The target was a transcription elongation factor from Cytophagales, possibly a single domain of it.

Target sequence: MNIQELNTALVTIIQKKQELSKLSYNDNRYDDVEEELHDLEDEFNDNYGEYLEDILGDVHVKVCPDTDVLLPTAYLPETLNGEGQVEITGKQGVWVEADAFPNKEARLVLVPNPTRIILSVGKQVREEVWRAE

Starting minibinder: VSLKELFRDRRYRLLYGSPRSRSSYELYQEFREYVRSIRRGPPTEEDREIIREFLELLKARAAARRARRAARRAAR

Co-folded model of the target and the binder:
Amino acid sequence: MNIQELNTALVTIIQKKQELSKLSYNDNRYDDVEEELHDLEDEFNDNYGEYLEDILGDVHVKVCPDTDVLLPTAYLPETLNGEGQVEITGKQGVWVEADAFPNKEARLVLVPNPTRIILSVGKQVREEVWRAE
Amino acid sequence: VSLKELFRDRRYRLLYGSPRSRSSYELYQEFREYVRSIRRGPPTEEDREIIREFLELLKARAAARRARRAARRAAR
């Protein structure tokens, strides 16, 4: 597993998501950008999907065993800041039923720089639950 | 109208009524948030079964979309 290539692929997808989010549905570029995003996501899931699904499975068992595991691209945020970091606001990633935080809005988000999974609960909890080696 | 019927109707509207729909997994997440809002709390075991059924439909939809993209790439 090439961790630097994985991280670069994540950054590329998030930048494409960000590009798409700036376009209206009526923009004549929207369909092309959306198709590019889907192609990037397909390639990412082909290259890293088995690896990341296994990791997400282990994370879900520890954190949120009653929540189904999704494809890794479902956990991605839609923006990076000017320093290449994700500003986690609590709205990104996959909503999960975290056992340690019952009845709270908890999310798992996969972020680059470095490639890691963050458990986000409300405004105060940001816990790194996994990091790529 | 039972809650099961309400939730099945919402799934149908999400699957077929979303223009320029986002990824299938974004629809799954929206449905789970809807169930939580109606319950004002965690889903029941029956709700989780309904949610899992939706996930299987969305997995099939995602696979079909992926196959269509692959066919378009091969035709170029």
């Amino acid at each position: 597993m090439n961790i630097q290539e994985l991280n670069t692929a994540l950054v590329t997808i998030i930048q494409k998501k960000q590009e798409l989010s700036k376009l209206s549905y009526n923009d004549n570029r929207y369909d092309d950008v959306e198709e590019e995003l889907h192609d990037l996501e397909d390639e990412f899931n082909d290259n890293y999907g088995e690896y990341l699904e296994d990791i997400l499975g282990d994370v879900h068992v520890k954190v949120c065993p009653d929540t189904d595991v999704l494809l890794p691209t479902a956990y991605l945020p839609e923006t990076l800041n000017g320093e290449g970091q994700v500003e986690i606001t609590g709205k990104q990633g996959v909503w999960v039923e975290a056992d340690a935080f019952p009845n709270k809005e908890a999310r798992l988000v996969l972020v680059p720089n470095p490639t890691r999974i963050i458990l986000s609960v409300g405004k105060q909890v940001r816990e790194e639950v996994w990091r790529a080696e | 109208v039972s809650l099961k019927e309400l939730f099945r109707d919402r799934r149908y509207r999400l699957l077929y009524g979303s223009p320029r729909s986002r990824s299938s997994y974004e629809l799954y997440q929206e449905f789970r948030e809807y169930v939580r809002s109606i319950r004002r709390g965690p889903p029941t075991e029956e709700d989780r079964e309904i949610i899992r059924e939706f996930l299987e439909l969305l997995k099939a939809r995602a696979a079909a979309r992926r196959a269509r993209r692959a066919a378009r790439r091969a035709a170029r």

All structures and binding effects were computed, not measured.

The first mutant changed binder Tyr28 to Trp. In helix 2 of the starting design, the current lead, this tyrosine hydrogen-bonded to target Asp68 and rested against target Leu70. The prediction left the current lead the better binder. No reliable pose emerged, perhaps because the bulkier indole could not reproduce the tyrosine's fit and hydrogen bond.

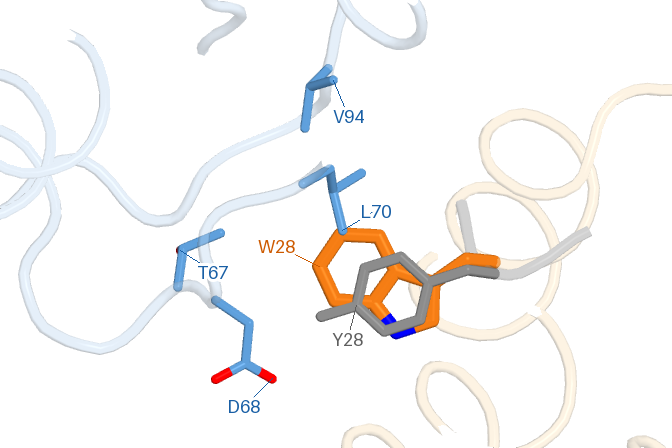
Tyr28 to Trp, overlaid on the earlier pose near target Asp68 and Leu70, with the old side chain gray, the new one orange and target residues blue. The close-ups each come from a single predicted structure, whose polar contacts are dashed; a bond that most other predictions lack is treated as absent in the text.

The next mutant changed binder Tyr25 to Glu and Gln29 to Glu, both in helix 2. The tyrosine lay against target Leu70 and Ala74, and the glutamine against target Trp95. The pair was predicted to make a much looser binder, and its placement was uncertain. A charge facing that nonpolar patch at position 25 may have been costly, but the changes were not separated.

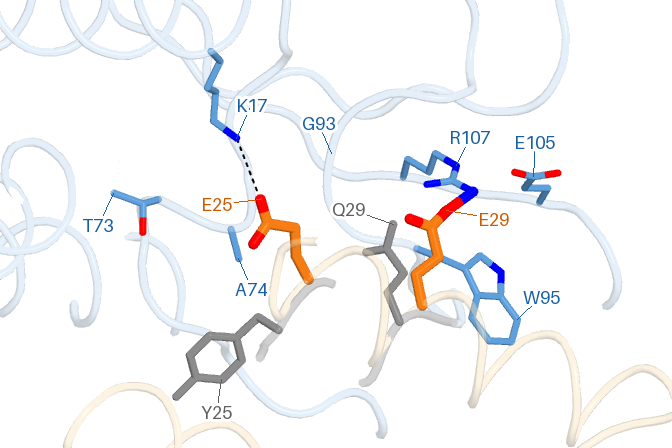
Tyr25 to Glu and Gln29 to Glu, with target Ala74, Trp95 and Arg107.

Binder Arg36 to Trp replaced a helix 2 residue that leaned on target Trp95. Predicted affinity improved, and this mutant became the current lead. The new ring packed against both Trp95 and Glu97 of the target, while binder Pro43 lost contact with Glu97. A broad, rigid aromatic side chain probably covered this surface better than a flexible arginine.

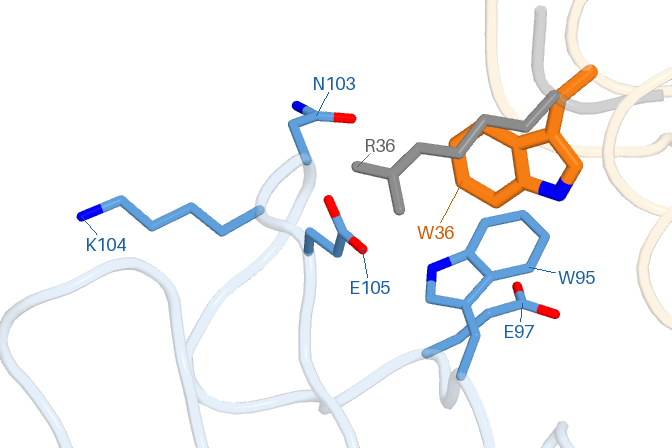
Arg36 to Trp, with target Trp95 and Glu97.

Binder Arg20 to Phe was paired with Gln29 to Met. The loop arginine lay against target Tyr25 and Tyr30 and formed a salt bridge with target Asp31, while the glutamine only grazed target Trp95. Relative to the current lead, the modelled interaction was much weaker, with no dependable pose. Both changes replaced polar groups with hydrophobic ones, and either could have been responsible.

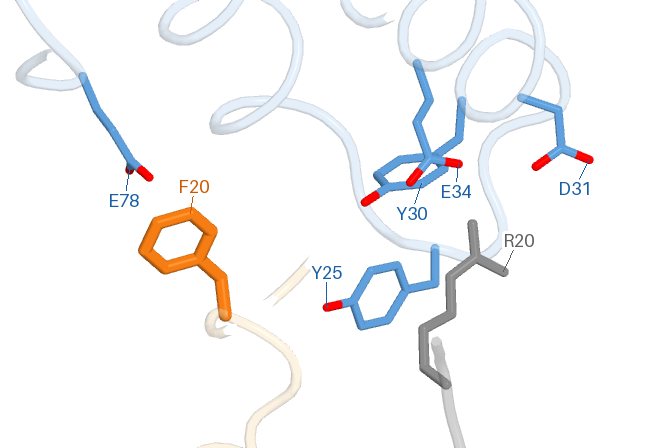
Arg20 to Phe, overlaid on the earlier pose near target Tyr25, Tyr30 and Asp31.

Another mutant combined binder Arg20 to Ser with Arg48 to Tyr. Arg20 had the same loop contacts, and Arg48, in helix 3, formed a salt bridge with target Glu97. The current lead was predicted to remain by far the better binder. The mutant could not be placed reliably, possibly because tyrosine lacked the charge to pair with Glu97, although two arginines had gone at once.

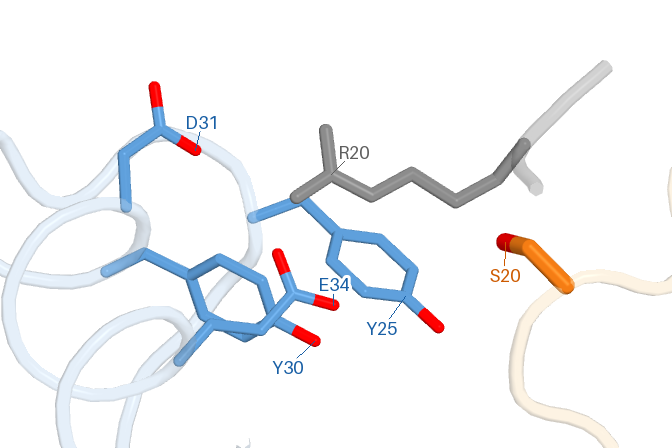
Arg20 to Ser, overlaid on the earlier pose near target Tyr25, Tyr30 and Asp31.

Binder Tyr28 to His and Arg52 to Ser altered two partners of target Asp68. The tyrosine hydrogen-bonded to it and touched target Leu70, and the helix 3 arginine formed a salt bridge with it. The mutant was expected to bind neither tighter nor looser, so the current lead stayed. It adopted a different pose in which neither new residue held a steady contact, so the tie did not show that the original contacts were dispensable.

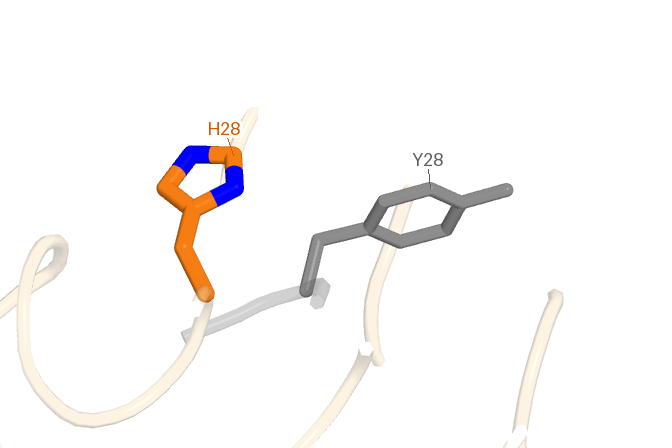
Tyr28 to His, with the old binder overlaid on the new pose and no target residue near enough to draw.

Binder Arg32 to Gln came with Glu33 to Leu. Both helix 2 residues rested on target Trp95, and the arginine also hydrogen-bonded to its backbone and paired with target Glu97. Predicted affinity was severely compromised, and no trustworthy pose was found. Glutamine's shorter reach and missing charge may have mattered, as may the loss of the neighbouring acid.

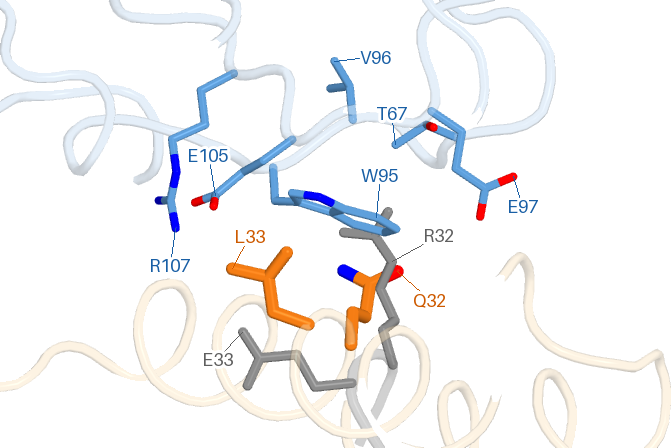
Arg32 to Gln and Glu33 to Leu, with target Trp95, Glu97 and Arg107.

The next mutant changed binder Trp36 to Ile and Arg76 to Ala. The tryptophan covered target Trp95 and Glu97, and the C-terminal arginine formed a salt bridge with target Glu35. The computed interaction was much weaker than the current lead's, and the pose was unresolved. Isoleucine probably could not replace the broad ring, though the missing terminal charge may have contributed.

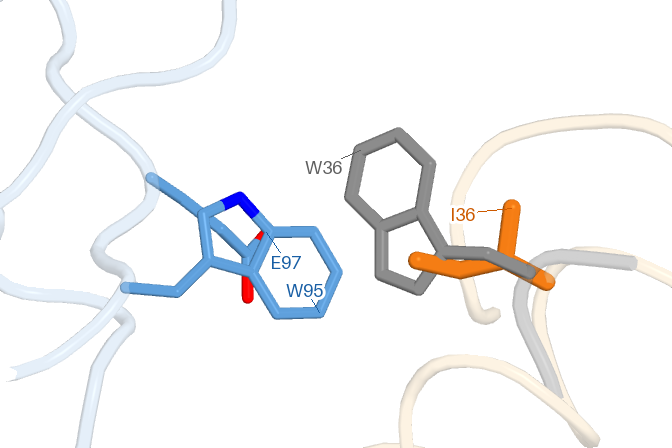
Trp36 to Ile, overlaid on the earlier pose near target Trp95 and Glu97.

Binder Arg20 to Ser was then tried alone, replacing the side chain that touched target Tyr25, Tyr30 and Asp31. The mutant was predicted to roughly match the current lead, which was kept. Serine made no lasting contact, and binder Glu26 no longer sat near the like charge of target Glu78. Arg20 therefore seemed dispensable here, pointing to Arg48 to Tyr as the likelier cause of that earlier pair's loss.

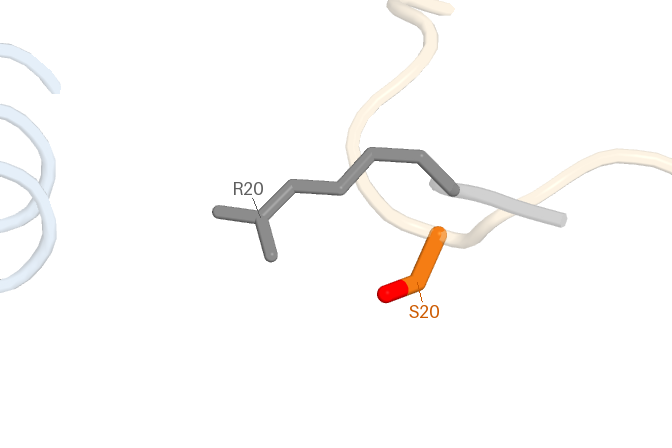
Arg20 to Ser, with the old binder overlaid on the new pose and no target residue near enough to draw.

Binder Tyr25 to Ile was combined with Gln29 to Val. The tyrosine sat on target Leu70 and Ala74, and the glutamine brushed target Trp95. Modelling gave a much looser binder with no settled pose. Hydrophobicity alone seemed insufficient: both new residues were shorter and β-branched, which could have reduced their reach and destabilized helix 2.

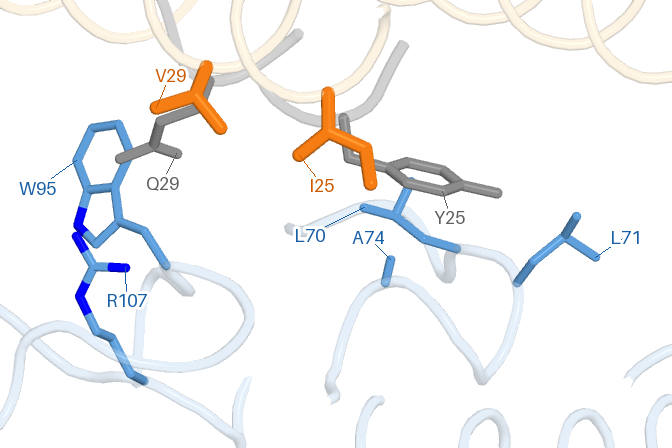
Tyr25 to Ile and Gln29 to Val, overlaid on the earlier pose near target Leu70, Ala74 and Trp95.

Binder Gln29 to Glu was next paired with Ala62 to Ile. The glutamine made only slight contact with target Trp95, and the helix 3 alanine had no steady partner. Predicted affinity improved, making this mutant the current lead. Glu29 packed against target Trp95 and formed a salt bridge with target Arg107, while Ile62 reached target Leu71. Binder Arg66 also gained a salt bridge to target Asp46, and binder Arg69 engaged target Glu35. Charge pairing and added nonpolar contact could each have helped. Since Glu29 was accommodated here, Tyr25 to Glu became the stronger suspect in the earlier double glutamate mutant.

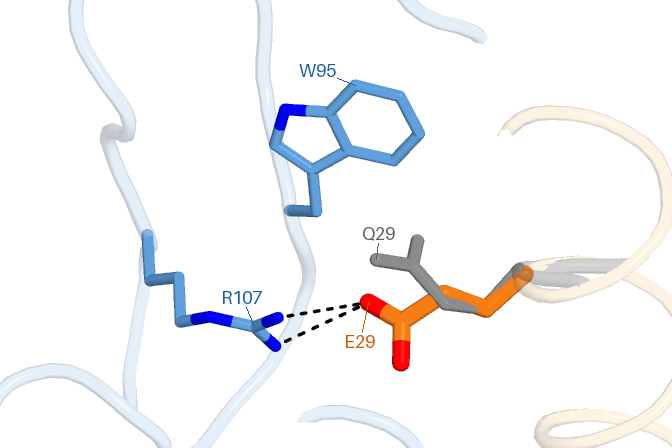
Gln29 to Glu, with target Trp95 and Arg107.

Binder Glu33 to Arg reversed the charge of a residue resting on target Trp95. Relative to the current lead, the predicted interaction was much weaker, and no convincing pose remained. Glu33 had paired with target Arg107 in the starting design, so an arginine here may have been repelled by that nearby positive charge.

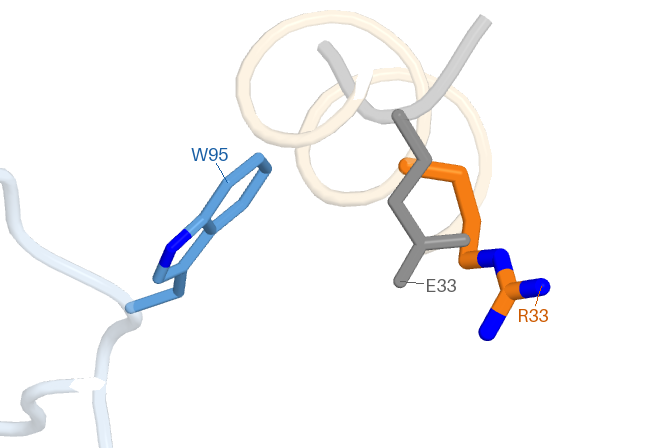
Glu33 to Arg, overlaid on the earlier pose near target Trp95.

Another mutant joined binder Arg20 to Ser with Tyr34 to Ala. Arg20 now hydrogen-bonded to target Tyr25 and paired with target Asp31 and Glu34, while Tyr34, in helix 2, had no consistent target contact. The current lead was computed to be much the better binder. The pose shifted, Ser20 only skimmed target Glu34 and His38, Ala34 found no partner, and binder Ile62 lost target Leu71. Because Ser20 had been tolerated in the previous lead, Tyr34 may have supported the binder's own fold, though it was never changed alone.

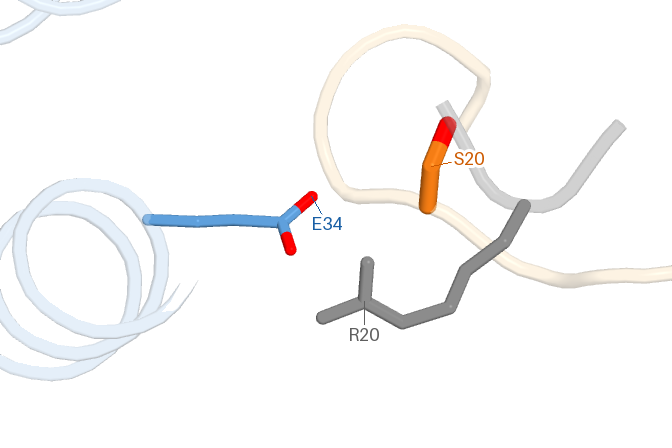
Arg20 to Ser, with the old binder overlaid on the new pose near target Glu34.

Binder Glu33 to Leu was tested with Lys59 to Ala. The glutamate lay on target Trp95, and the helix 3 lysine grazed target Val69. The result was predicted to be a far looser binder. It took a different pose, with neither new residue steadily touching the target. This again suggested a preference for an acid at position 33, although the lysine's share was unknown.

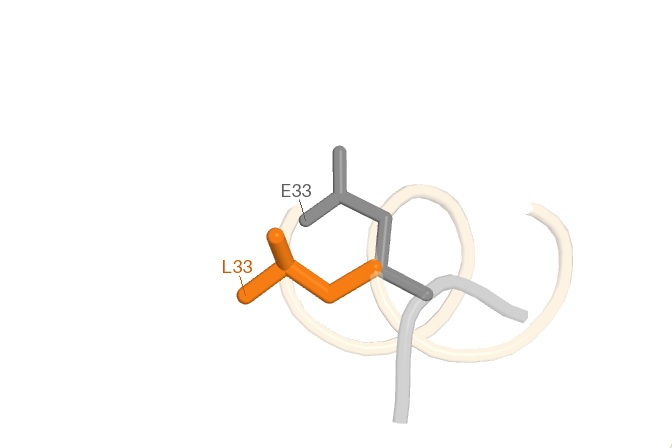
Glu33 to Leu, with the old binder overlaid on the new pose and no target residue near enough to draw.

Binder Arg66 to Lys and Arg73 to Lys both lay in helix 3. Arg66 packed against target Asp42 and paired with it and target Asp46, while Arg73 scarcely reached target Asp39. Predicted affinity improved, and the mutant became the current lead. Lys66 kept the Asp42 packing and the Asp46 salt bridge but lost the bridge to Asp42. Lys73 formed a salt bridge with Asp39, and binder Arg20 gained packing on target Tyr25. Lysine may have suited the spacing of these acids, but with one bridge traded for another, the contacts did not fully explain the gain.

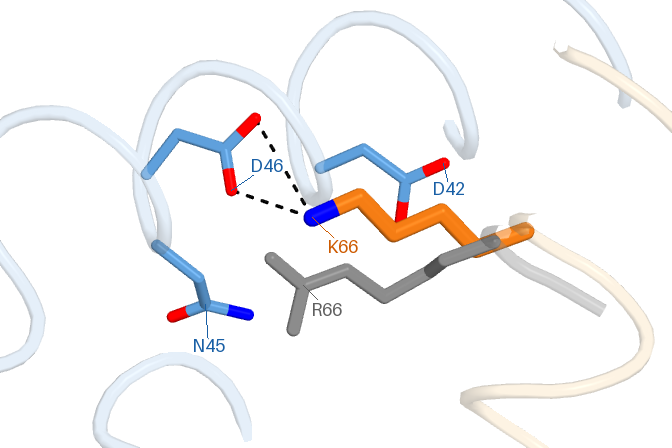
Arg66 to Lys, with target Asp42, Asn45 and Asp46.

Binder Glu33 to Arg was then combined with Lys59 to Phe, replacing residues that rested on target Trp95 and brushed target Val69, respectively. The modelled interaction was much weaker than the current lead's. The binder sat in a different pose, where neither new side chain kept a contact. The charge reversal had been damaging alone and probably sufficed, leaving the effect of Phe59 unknown.

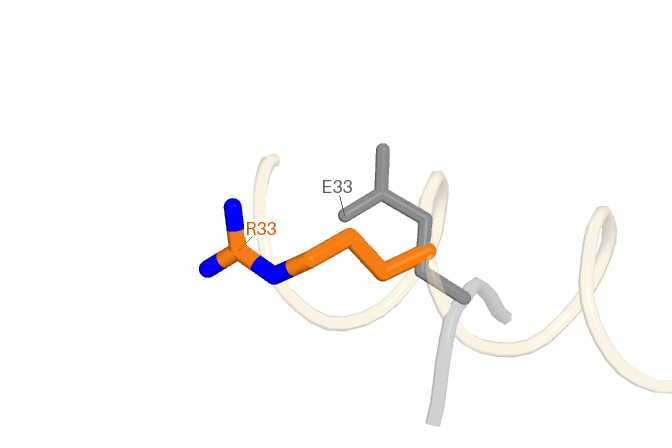
Glu33 to Arg, with the old binder overlaid on the new pose and no target residue near enough to draw.

The best design overall carried Gln29 to Glu, Arg36 to Trp, Ala62 to Ile, Arg66 to Lys and Arg73 to Lys. It was predicted to bind far better than the starting design, with a confidently modelled interface.

Final minibinder: VSLKELFRDRRYRLLYGSPRSRSSYELYEEFREYVWSIRRGPPTEEDREIIREFLELLKARIAARKARRAARKAAR

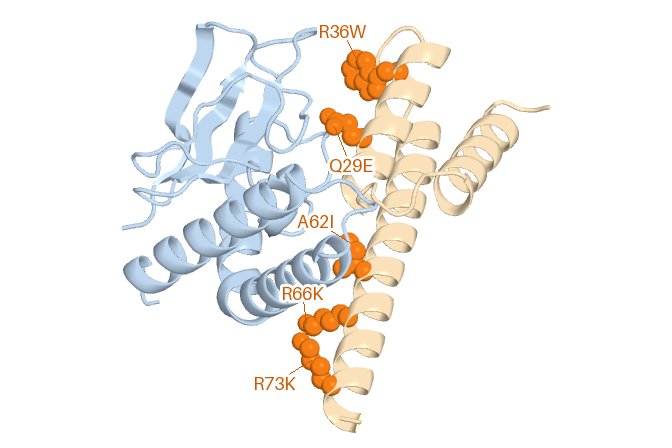
The whole final complex, with the target pale blue, the binder pale orange and side chains that differ from the start as orange spheres.

The predictions favored surrounding target Trp95 with helix 2 of the binder: a large aromatic at 36, arginine at 32, and glutamates at 29 and 33, on the side toward target Arg107. Against target Leu70, Leu71 and Ala74, the favored binder had tyrosines at 25 and 28 and aliphatic side chains at 55 and 62. Its helix 3 met the target's acids with positive charges: Arg48 at Glu97, Arg52 at Asp68, and Lys66, Arg69, Arg72 and Lys73 along Glu35, Asp39, Asp42 and Asp46. Binder position 20 tolerated serine in one lead.

The predictions argued most directly against arginine at binder position 33 and tryptophan at 28. On the less certain evidence of paired changes, they also disfavored leucine at 33 and replacing binder Tyr25, Arg32, Tyr34, Trp36 or Arg48.